# Acids beside hydrocarbons: fitting an antibody to a halobacterial domain

Acidic side chains need water or a polar partner, while hydrocarbon side chains favor burial. A binder has to satisfy both at this site on the halobacterial output domain-containing protein from Halococcoides cellulosivorans, where aspartates and glutamate sit among nonpolar helix and strand residues.

Target: MAPSTAVVETVAYATDRDPTTLDPLYEAIDPDALDRLIRSSADRSAEAVVRFSYLDCTITVRADGTVVVDR

Starting antibody Fv: VH: EVQLVESGGGLVKPGGSLRLSCAASGFTFSDAWMNWVRQAPGKGLEWVGRIKSKANGYPTDYAAPVKGRFTISRDDSKNTLYLQMNSLKSEDTAVYYCTTDGDYPGRYYGIAYWGQGTLVTVSS VL: QSVLTQPPSVSGAPGQRVTISCTGSSSNLFLLMIIYWYQQLPGTAPKLIIYGNKKRPSGVPDRFSASKSGPSASLAITGLQAEDEADYYCQSNAGSSDQPRVFGTGTKVTVL

This is the structural model for those sequences.
């Protein structure tokens, strides 16, 4: 699963919403850039790579592709 | 042709209130996200806030300096965007622009349309 | 707090190429931004000239171009003309929950 898709799915789950009803991720960040950034992470660690805001949530994406949503 | 026309600017004392209006035409207003952007004289552009569309349920977002003092609203039946400004400060002096991200081709295209602005002066 | 930094001014003679940089305070967040550029002629409202990092709206001359690479974005104006004398702003779609739209500090272009 691409990191950009994981962000949308995780936010949908955390907010009890259908993923198709959320504002598009590109309103907050470039989804293709996120996927490239995480794909290029060499060590697949749990270290945070980027943190941004989406739909009033704070989103952290880790080098291993793990998505953490903080409401 | 998209048109955005601001009105309601003027001179107001610190602590006062002012309500700006923006008449919109040439697009489906109810589908659009609308913004206010301001520019202090001789300074750069500053995003003030936005209101999302009817489909989103009209949520609003505000920049920190105005949060709690400014309120954005809209009346889709009148194609009109509003900015209620309370507890005004001298640093709120600026030209206020009504803007839209539009609905085509979505908000990916940035702030595509701008009004000509209305001047708000906050001075003793 | 997110800030997009631009040089305060750049200048060039007619026909020359000028570039305007736009850099963010966080390299990883900047990589995720979509960058837009606006031209503001004296006494007028801003006009969108670049969207989606590098695309031009209809009616914007091709002597305006933009790129985004690594930690920075750049607007280039080739064949500089007197009417290009204006303020230029970059703008991002990414930001904090209290600034979902961030404008750059602005650059005045002077035609010599």
């Amino acid at each position: 699963m691409a990191p950009s898709t994981a962000v949308v799915e995780t936010v949908a789950y955390a907010t009890d919403r259908d993923p198709t009803t959320l504002d598009p991720l590109y309103e907050a960040i470039d989804p293709d850039a996120l996927d490239r950034l995480i794909r290029s992470s060499a060590d697949r660690s749990a270290e945070a790579v980027v943190r941004f805001s989406y739909l009033d949530c704070t989103i952290t994406v880790r080098a291993d592709g793990t998505v953490v949503v903080d409401r | 042709e998209v048109q955005l026309v601001e009105s309601g600017g003027g001179l107001v004392k610190p602590g006062g209130s002012l309500r700006l209006s923006c008449a919109a035409s040439g697009f489906t207003f109810s589908d659009a996200w609308m913004n206010w952007v301001r520019q202090a004289p001789g300074k750069g552009l500053e995003w003030v806030g936005r209101i999302k569309s009817k489909a989103n349920g009209y949520p609003t977002d505000y920049a920190a300096p105005v949060k709690g003092r400014f309120t954005i609203s809209r009346d889709d039946s009148k194609n009109t965007l509003y900015l209620q400004m309370n507890s005004l400060k001298s640093e709120d002096t600026a030209v206020y622009y009504c803007t839209t991200d539009g609905d085509y081709p979505g908000r990916y295209y940035g702030i595509a349309y701008w009004g000509q602005g209305t001047l708000v002066t906050v001075s003793s | 707090q997110s800030v997009l930094t631009q040089p305060p001014s750049v200048s060039g003679a007619p026909g020359q190429r000028v570039t305007i940089s736009c850099t963010g305070s966080s390299s990883n967040l900047f990589l995720l931004m979509i960058i837009y550029w606006y031209q503001q002629l004296p006494g007028t409202a801003p006009k969108l000239i670049i969207y989606g990092n590098k695309k031009r709206p209809s009616g914007v001359p091709d002597r305006f171009s933009a790129s985004k690479s690594g930690p920075s974005a750049s607007l280039a104006i080739t064949g500089l003309q007197a009417e290009d004398e204006a303020d230029y702003y970059c703008q991002s779609n990414a930001g904090s929950s209290d600034q979902p739209r961030v404008f750059g500090t602005g650059t005045k272009v002077t035609v010599l």

Every structure and binding verdict here is computed, not measured. Numbering runs sequentially along each chain. Antibody residues are marked VH or VL, and all others belong to the target.

## Design 1: VH Y108W + VL N93M

VH Y108 rests against target Y26, and VL N93 hydrogen-bonds to that residue's backbone. Would changing both leave predicted binding unaffected?

Result: No, it drops sharply, and no reliable pose emerges. Methionine cannot replace the amide's hydrogen bond and tryptophan needs more room, so either could be responsible.

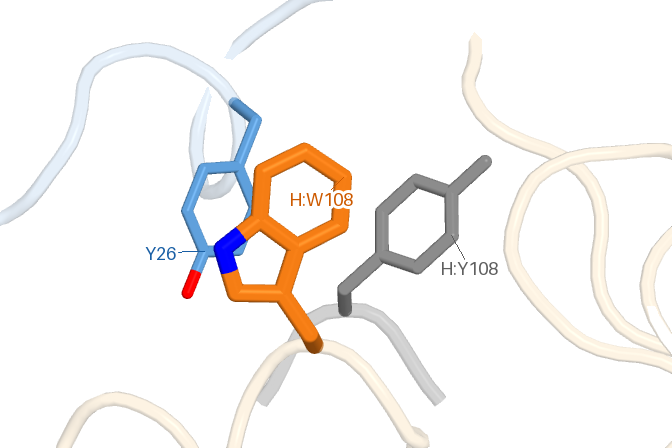
VH Y108W near target Y26, with the old side chain gray, the new one orange and target residues blue. Each close-up shows one of several predicted models, with close polar atoms joined by dashes; the text goes by what most predictions agree on, which may be fewer bonds.

## Design 2: VH R107P + VL L32F + VL I34F

VH R107 touches target E27. In CDR-L1, VL L32 nestles against I29, A33, L34, V50 and F52 while bonding backbone to backbone with D30, which VL I34 also touches. Would this variant be expected to beat the start?

Result: No, it falls far short, with no dependable pose. The rings may crowd the nonpolar patch, or proline may distort CDR-H3.

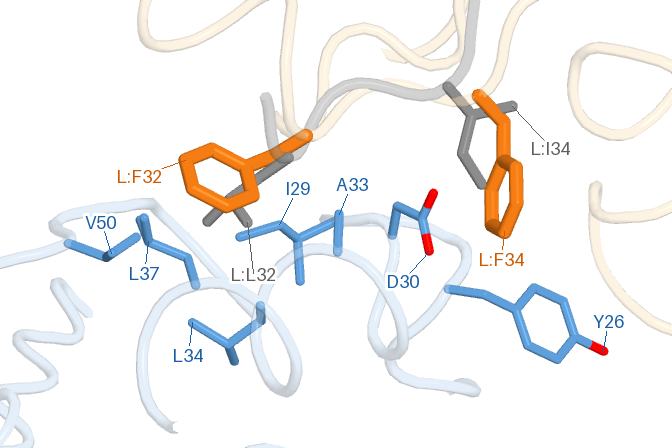
VL L32F + VL I34F beside target I29, D30, A33, L34 and V50.

## Design 3: VH K52V + VL G95R + VL S96G

VH K52 forms a salt bridge with target D23, while VL G95 and VL S96 graze S53. Are these changes likely to strengthen binding?

Result: No, they probably weaken it greatly, and the pose is uncertain. Valine cannot pair with an acid, though moving a glycine within CDR-L3 could also matter.

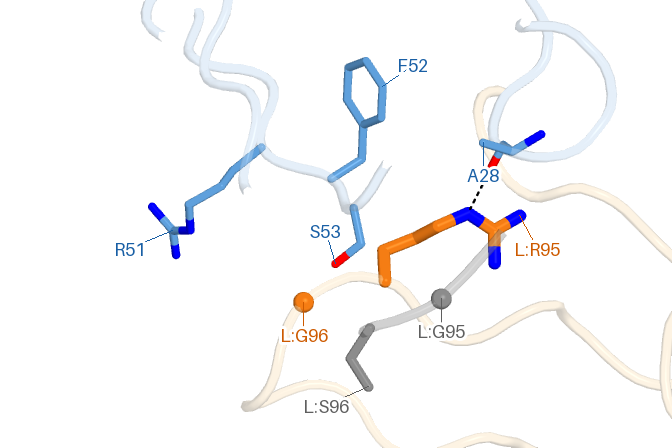
VL G95R + VL S96G near target R51, F52 and S53.

## Design 4: VH D103P + VL P100A

Neither VH D103 in CDR-H3 nor VL P100 in CDR-L3 makes steady contact with the target. Would these changes hurt the modelled grip?

Result: No, it improves greatly, and both are carried forward. The new residues make no steady contact either, but VL G95 and VL S97 now hydrogen-bond to target D56, and VH D61 no longer sits near that like charge. Hydrogen bonds from VH N56 to D23 and VL N28 to V49 are lost. Adding and removing proline may reshape the loops, an indirect effect that cannot be assigned to either change alone.

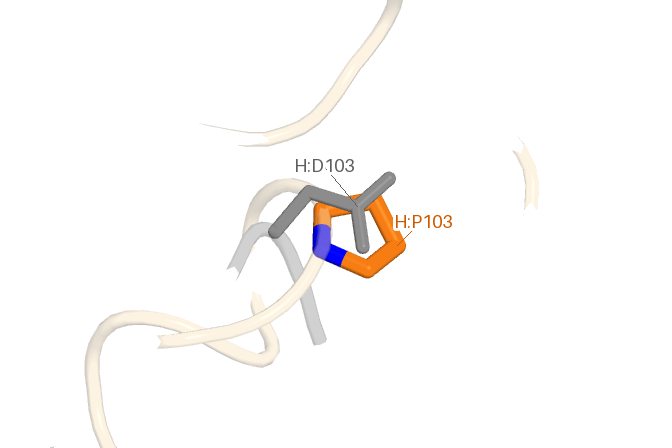
VH D103P, with no target residue close enough to draw.

## Design 5: VL L32R + VL S97N

VL L32 occupies the nonpolar patch, and VL S97 hydrogen-bonds to target D56. Weaker or stronger than design 4?

Result: Much weaker, by prediction, with no trustworthy pose. Burying arginine's charge among hydrocarbons is a plausible cost, though asparagine may contribute.

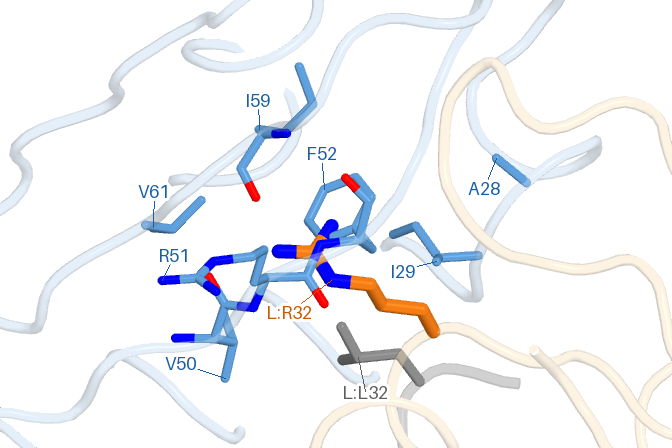
VL L32R laid onto the earlier pose, near target I29, V50 and F52.

## Design 6: VH R107S + VL S97D

VH R107 now only brushes target Y26 and E27, while VL S97 bonds to D56. Is this variant better, worse or the same as the best design so far?

Result: Far worse in the model. VH S107 gains hydrogen bonding to E27, but VL D97 sets a negative charge beside D56, and VL G95 loses its backbone bond there. Repulsion likely outweighs the gain.

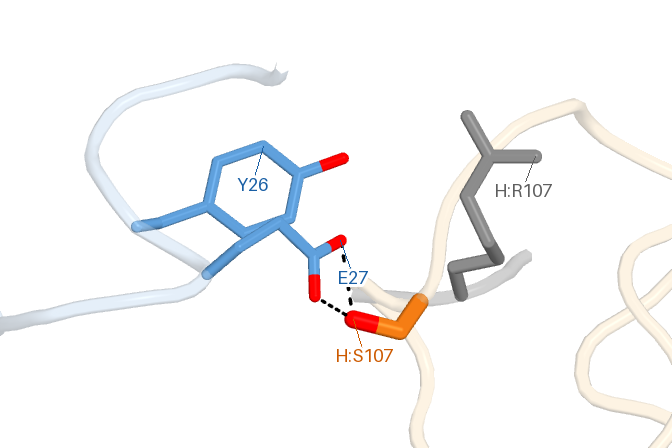
VH R107S beside target Y26 and E27.

## Design 7: VH R107L + VL L32S + VL N93T

VH R107 skims target Y26 and E27, VL L32 covers the nonpolar patch, and VL N93 leans on E27. Would predicted binding be unchanged?

Result: No, it falls steeply, and no clear pose remains. Small, polar serine seems a poor cover for the patch, but its effect is not isolated.

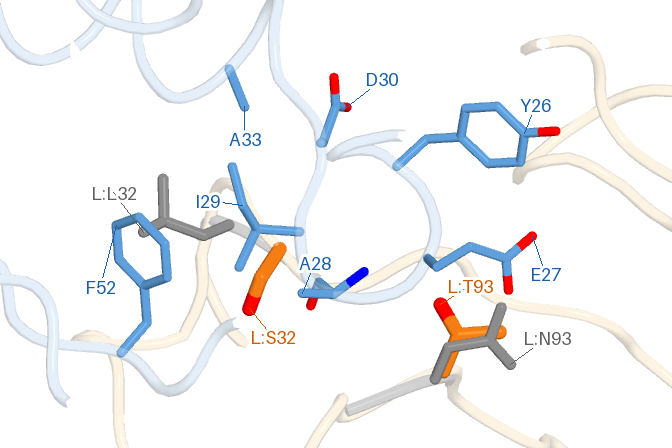
VL L32S + VL N93T laid onto the earlier pose, near target E27, I29 and F52.

## Design 8: VL L32F + VL N93D

VL L32 lies between target helix and strand residues, and VL N93 touches E27. If built, would this variant beat design 4?

Result: Probably not; it is predicted to trail badly and lacks a credible pose. Phenylalanine may be too bulky, and aspartate could repel E27.

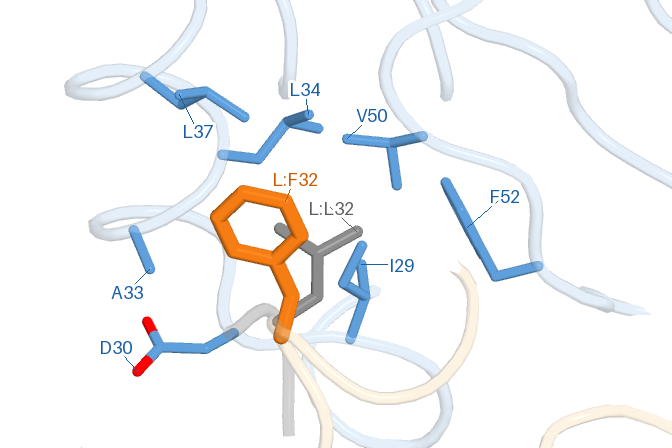
VL L32F among target I29, A33, L34, V50 and F52.

## Design 9: VH R107T + VL L32V + VL S97I

VH R107 has only glancing contacts, VL L32 reaches from target I29 to F52, and VL S97 bonds to D56. Is this combination likely to strengthen binding?

Result: Yes, the predicted gain is large, and this becomes the best design so far. The pose shifts. VL V32 keeps I29, A33, L34 and the D30 backbone bond, VL I97 lies against strand residues R51 and T58, and VH T107 makes no steady contact.

Target E27 trades its salt bridge with VL R101 for one with VH K52 and escapes the like charge of VH D101. VH N56 regains D23, although VL G95 loses its bond to D56 and VH D61 returns near that acid. The branched hydrocarbons may seat the antibody better, but the changes share the credit.

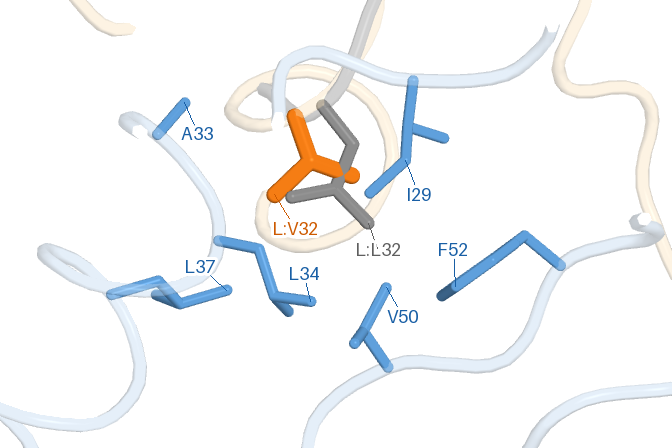
VL L32V beside target I29, A33, L34 and V50.

## Design 10: VH Y109E + VL I97N

VH Y109 spans target P24, Y26 and E27, while VL I97 covers R51 and T58. Would these changes hurt the predicted grip?

Result: Yes, it weakens. VH E109 retains only Y26, VL N97 just grazes S53 and T58, and VH K52 loses its bridge to E27. A new backbone bond from VL A94 to A28 apparently cannot repay the lost packing.

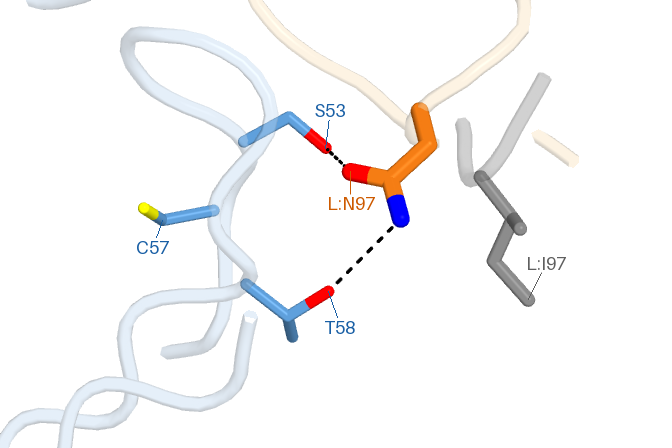
VL I97N near target S53 and T58, with the old binder laid onto the new pose.

## Design 11: VH N56Y + VL N28W

VH N56 hydrogen-bonds to target D23. VL N28 touches L37 and bonds to the V49 backbone. Weaker or stronger than design 9?

Result: Predicted to be much weaker. VH Y56 merely brushes D23 and D56, while VL W28 contacts L37 and A48 without the hydrogen bond. The pose moves, and E27 loses its bridges to VH R50 and VH K52. Rings seem poor substitutes for compact amides here.

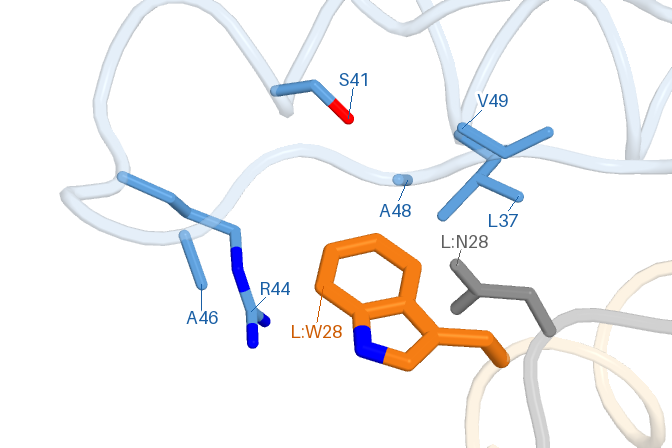
VL N28W near target L37, A48 and V49.

## Design 12: VH N56E + VL A94F + VL G95L

VH N56 bonds to target D23, VL A94 lightly touches A28 and I29, and VL G95 has no steady partner. Better, worse or the same?

Result: Much worse, as computed. VL F94 meets A28 and VL L95 finds no lasting contact, while VH E56 confronts D23 with a like charge, a likely penalty. VL L29 also leaves V50.

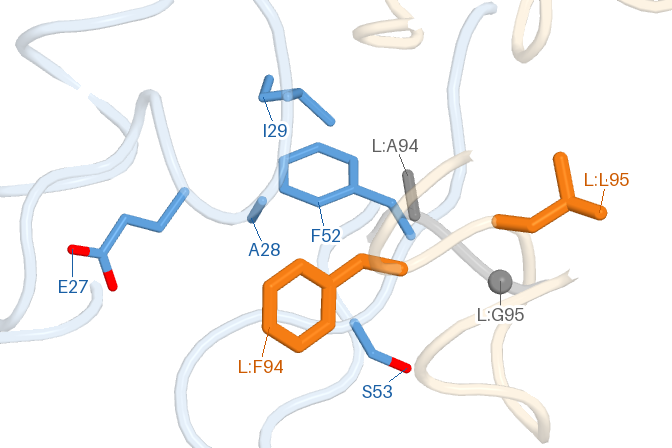
VL A94F + VL G95L near target A28, I29 and S53.

## Design 13: VL I34Y + VL I97V

VL I34 sits against target Y26, I29 and D30, and VL I97 against R51 and T58. Would modelled binding hold steady?

Result: No, it drops considerably. VL Y34 keeps the same neighbors, but the shorter VL V97 scarcely reaches R51. The pose shifts, pulling VH W33 off D23 and breaking the E27 salt bridges. Extra bulk at one position or lost reach at the other could explain it.

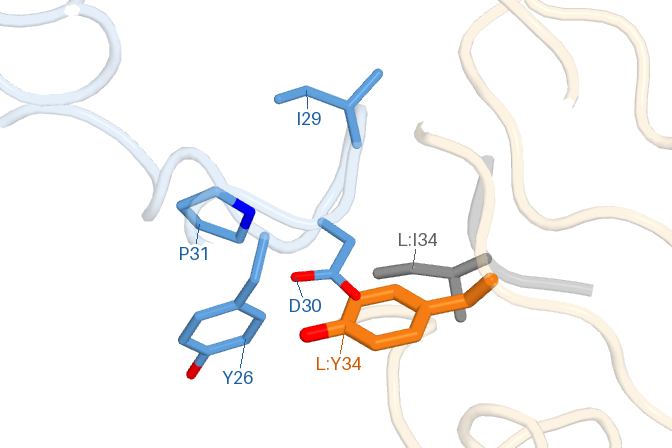
VL I34Y beside target Y26, I29 and D30.

## Design 14: VH Y109K + VL G95R + VL A100L

VH Y109 covers target P24, Y26 and E27, whereas VL G95 and VL A100 lack steady contacts. Would this variant be expected to beat design 9?

Result: No, it falls well short. VH K109 bridges to E27 but gives up P24, and VH K52 loses its own E27 bridge. VL R95 finds no steady partner, and VL L100 only skims S53. The lysine may simply displace an existing pairing while sacrificing the ring's broad surface.

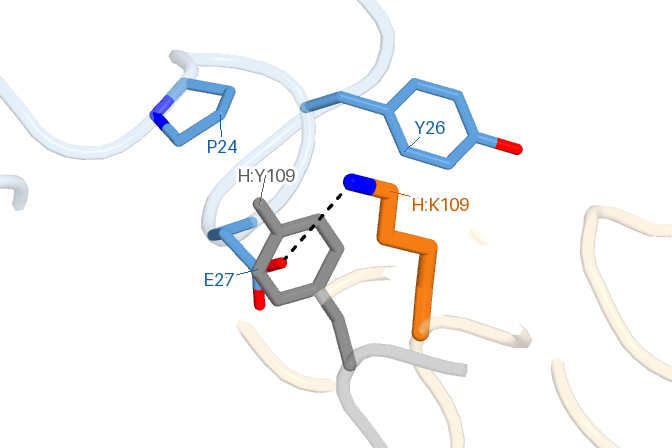
VH Y109K beside target P24, Y26 and E27.

## Design 15: VL V32L + VL A100P

These changes restore starting residues. VL V32 contacts target I29, A33, L34 and D30, while VL A100 has no steady contact. Are they likely to strengthen binding?

Result: No, a large loss is predicted. VL L32 adds V50, but VL L29 loses it, VL N93 leaves A28, and VH K52 releases E27. VL P100 remains out of steady contact. Leucine's length or proline's stiffness may disturb the fit.

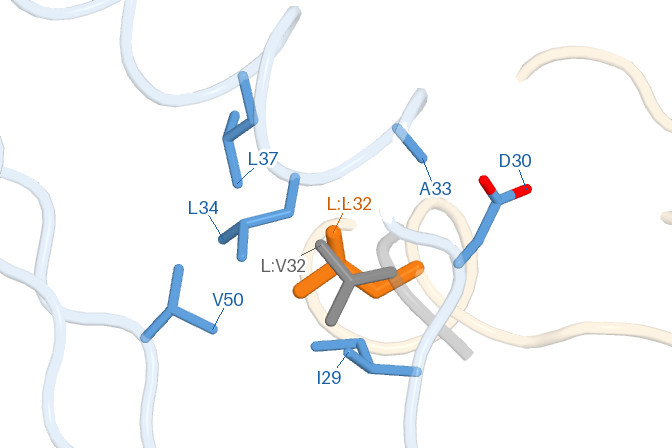
VL V32L among target I29, A33, L34 and V50.

## Design 16: VL N53S + VL A94V

VL N53 grazes target D30, and VL A94 grazes A28 and I29. Would these changes hurt the computed grip?

Result: Yes, severely. VL S53 loses touch, and VL V94 presses against I29. The pose shifts, separating VH K52 from E27 and VH Y109 from P24. Valine may act as a wedge, though the contacts leave the cause unsettled.

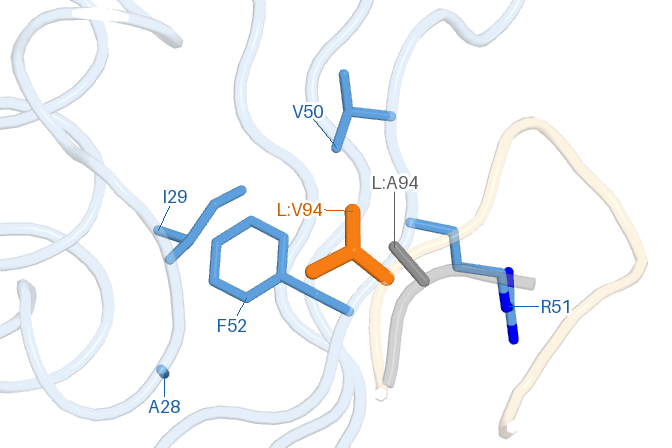
VL A94V near target A28 and I29, with the old binder laid onto the new pose.

## What this target wants

The best overall is design 9, carrying VH D103P + VH R107T + VL L32V + VL S97I + VL P100A. It has a confidently modelled interface and is predicted to bind far better than the start.

Final sequence: VH: EVQLVESGGGLVKPGGSLRLSCAASGFTFSDAWMNWVRQAPGKGLEWVGRIKSKANGYPTDYAAPVKGRFTISRDDSKNTLYLQMNSLKSEDTAVYYCTTDGPYPGTYYGIAYWGQGTLVTVSS VL: QSVLTQPPSVSGAPGQRVTISCTGSSSNLFLVMIIYWYQQLPGTAPKLIIYGNKKRPSGVPDRFSASKSGPSASLAITGLQAEDEADYYCQSNAGSIDQARVFGTGTKVTVL

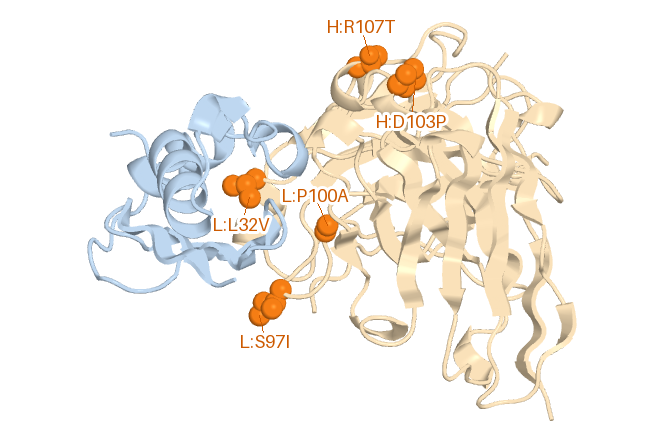
The final complex, with the target pale blue, the binder pale orange and side chains changed from the start as orange spheres.

The predictions favor positive and polar partners for the target's acids: VH R50 and VH K52 at E27, and VH K52 and VH N56 at D23. Aromatic VH W33 covers those acids, and VH Y109 covers P24, Y26 and E27.

On the light chain, they favor aliphatic side chains of the right size: VL V32 against I29, A33 and L34, VL I34 against Y26, I29 and D30, VL L29 against V50, and VL I97 across R51 and T58. The amides of VL N28 and VL N93 bond to the target backbone at V49 and E27. Away from direct contact, VH P103 and VL A100 are favored as a pair.

The predictions discourage new acids facing D23 or D56, aromatic or polar residues at VL 32, extra bulk at VL 34 or VL 94, and changes that cost E27 its salt bridges. Because every change was tested alongside others, these preferences remain inferences.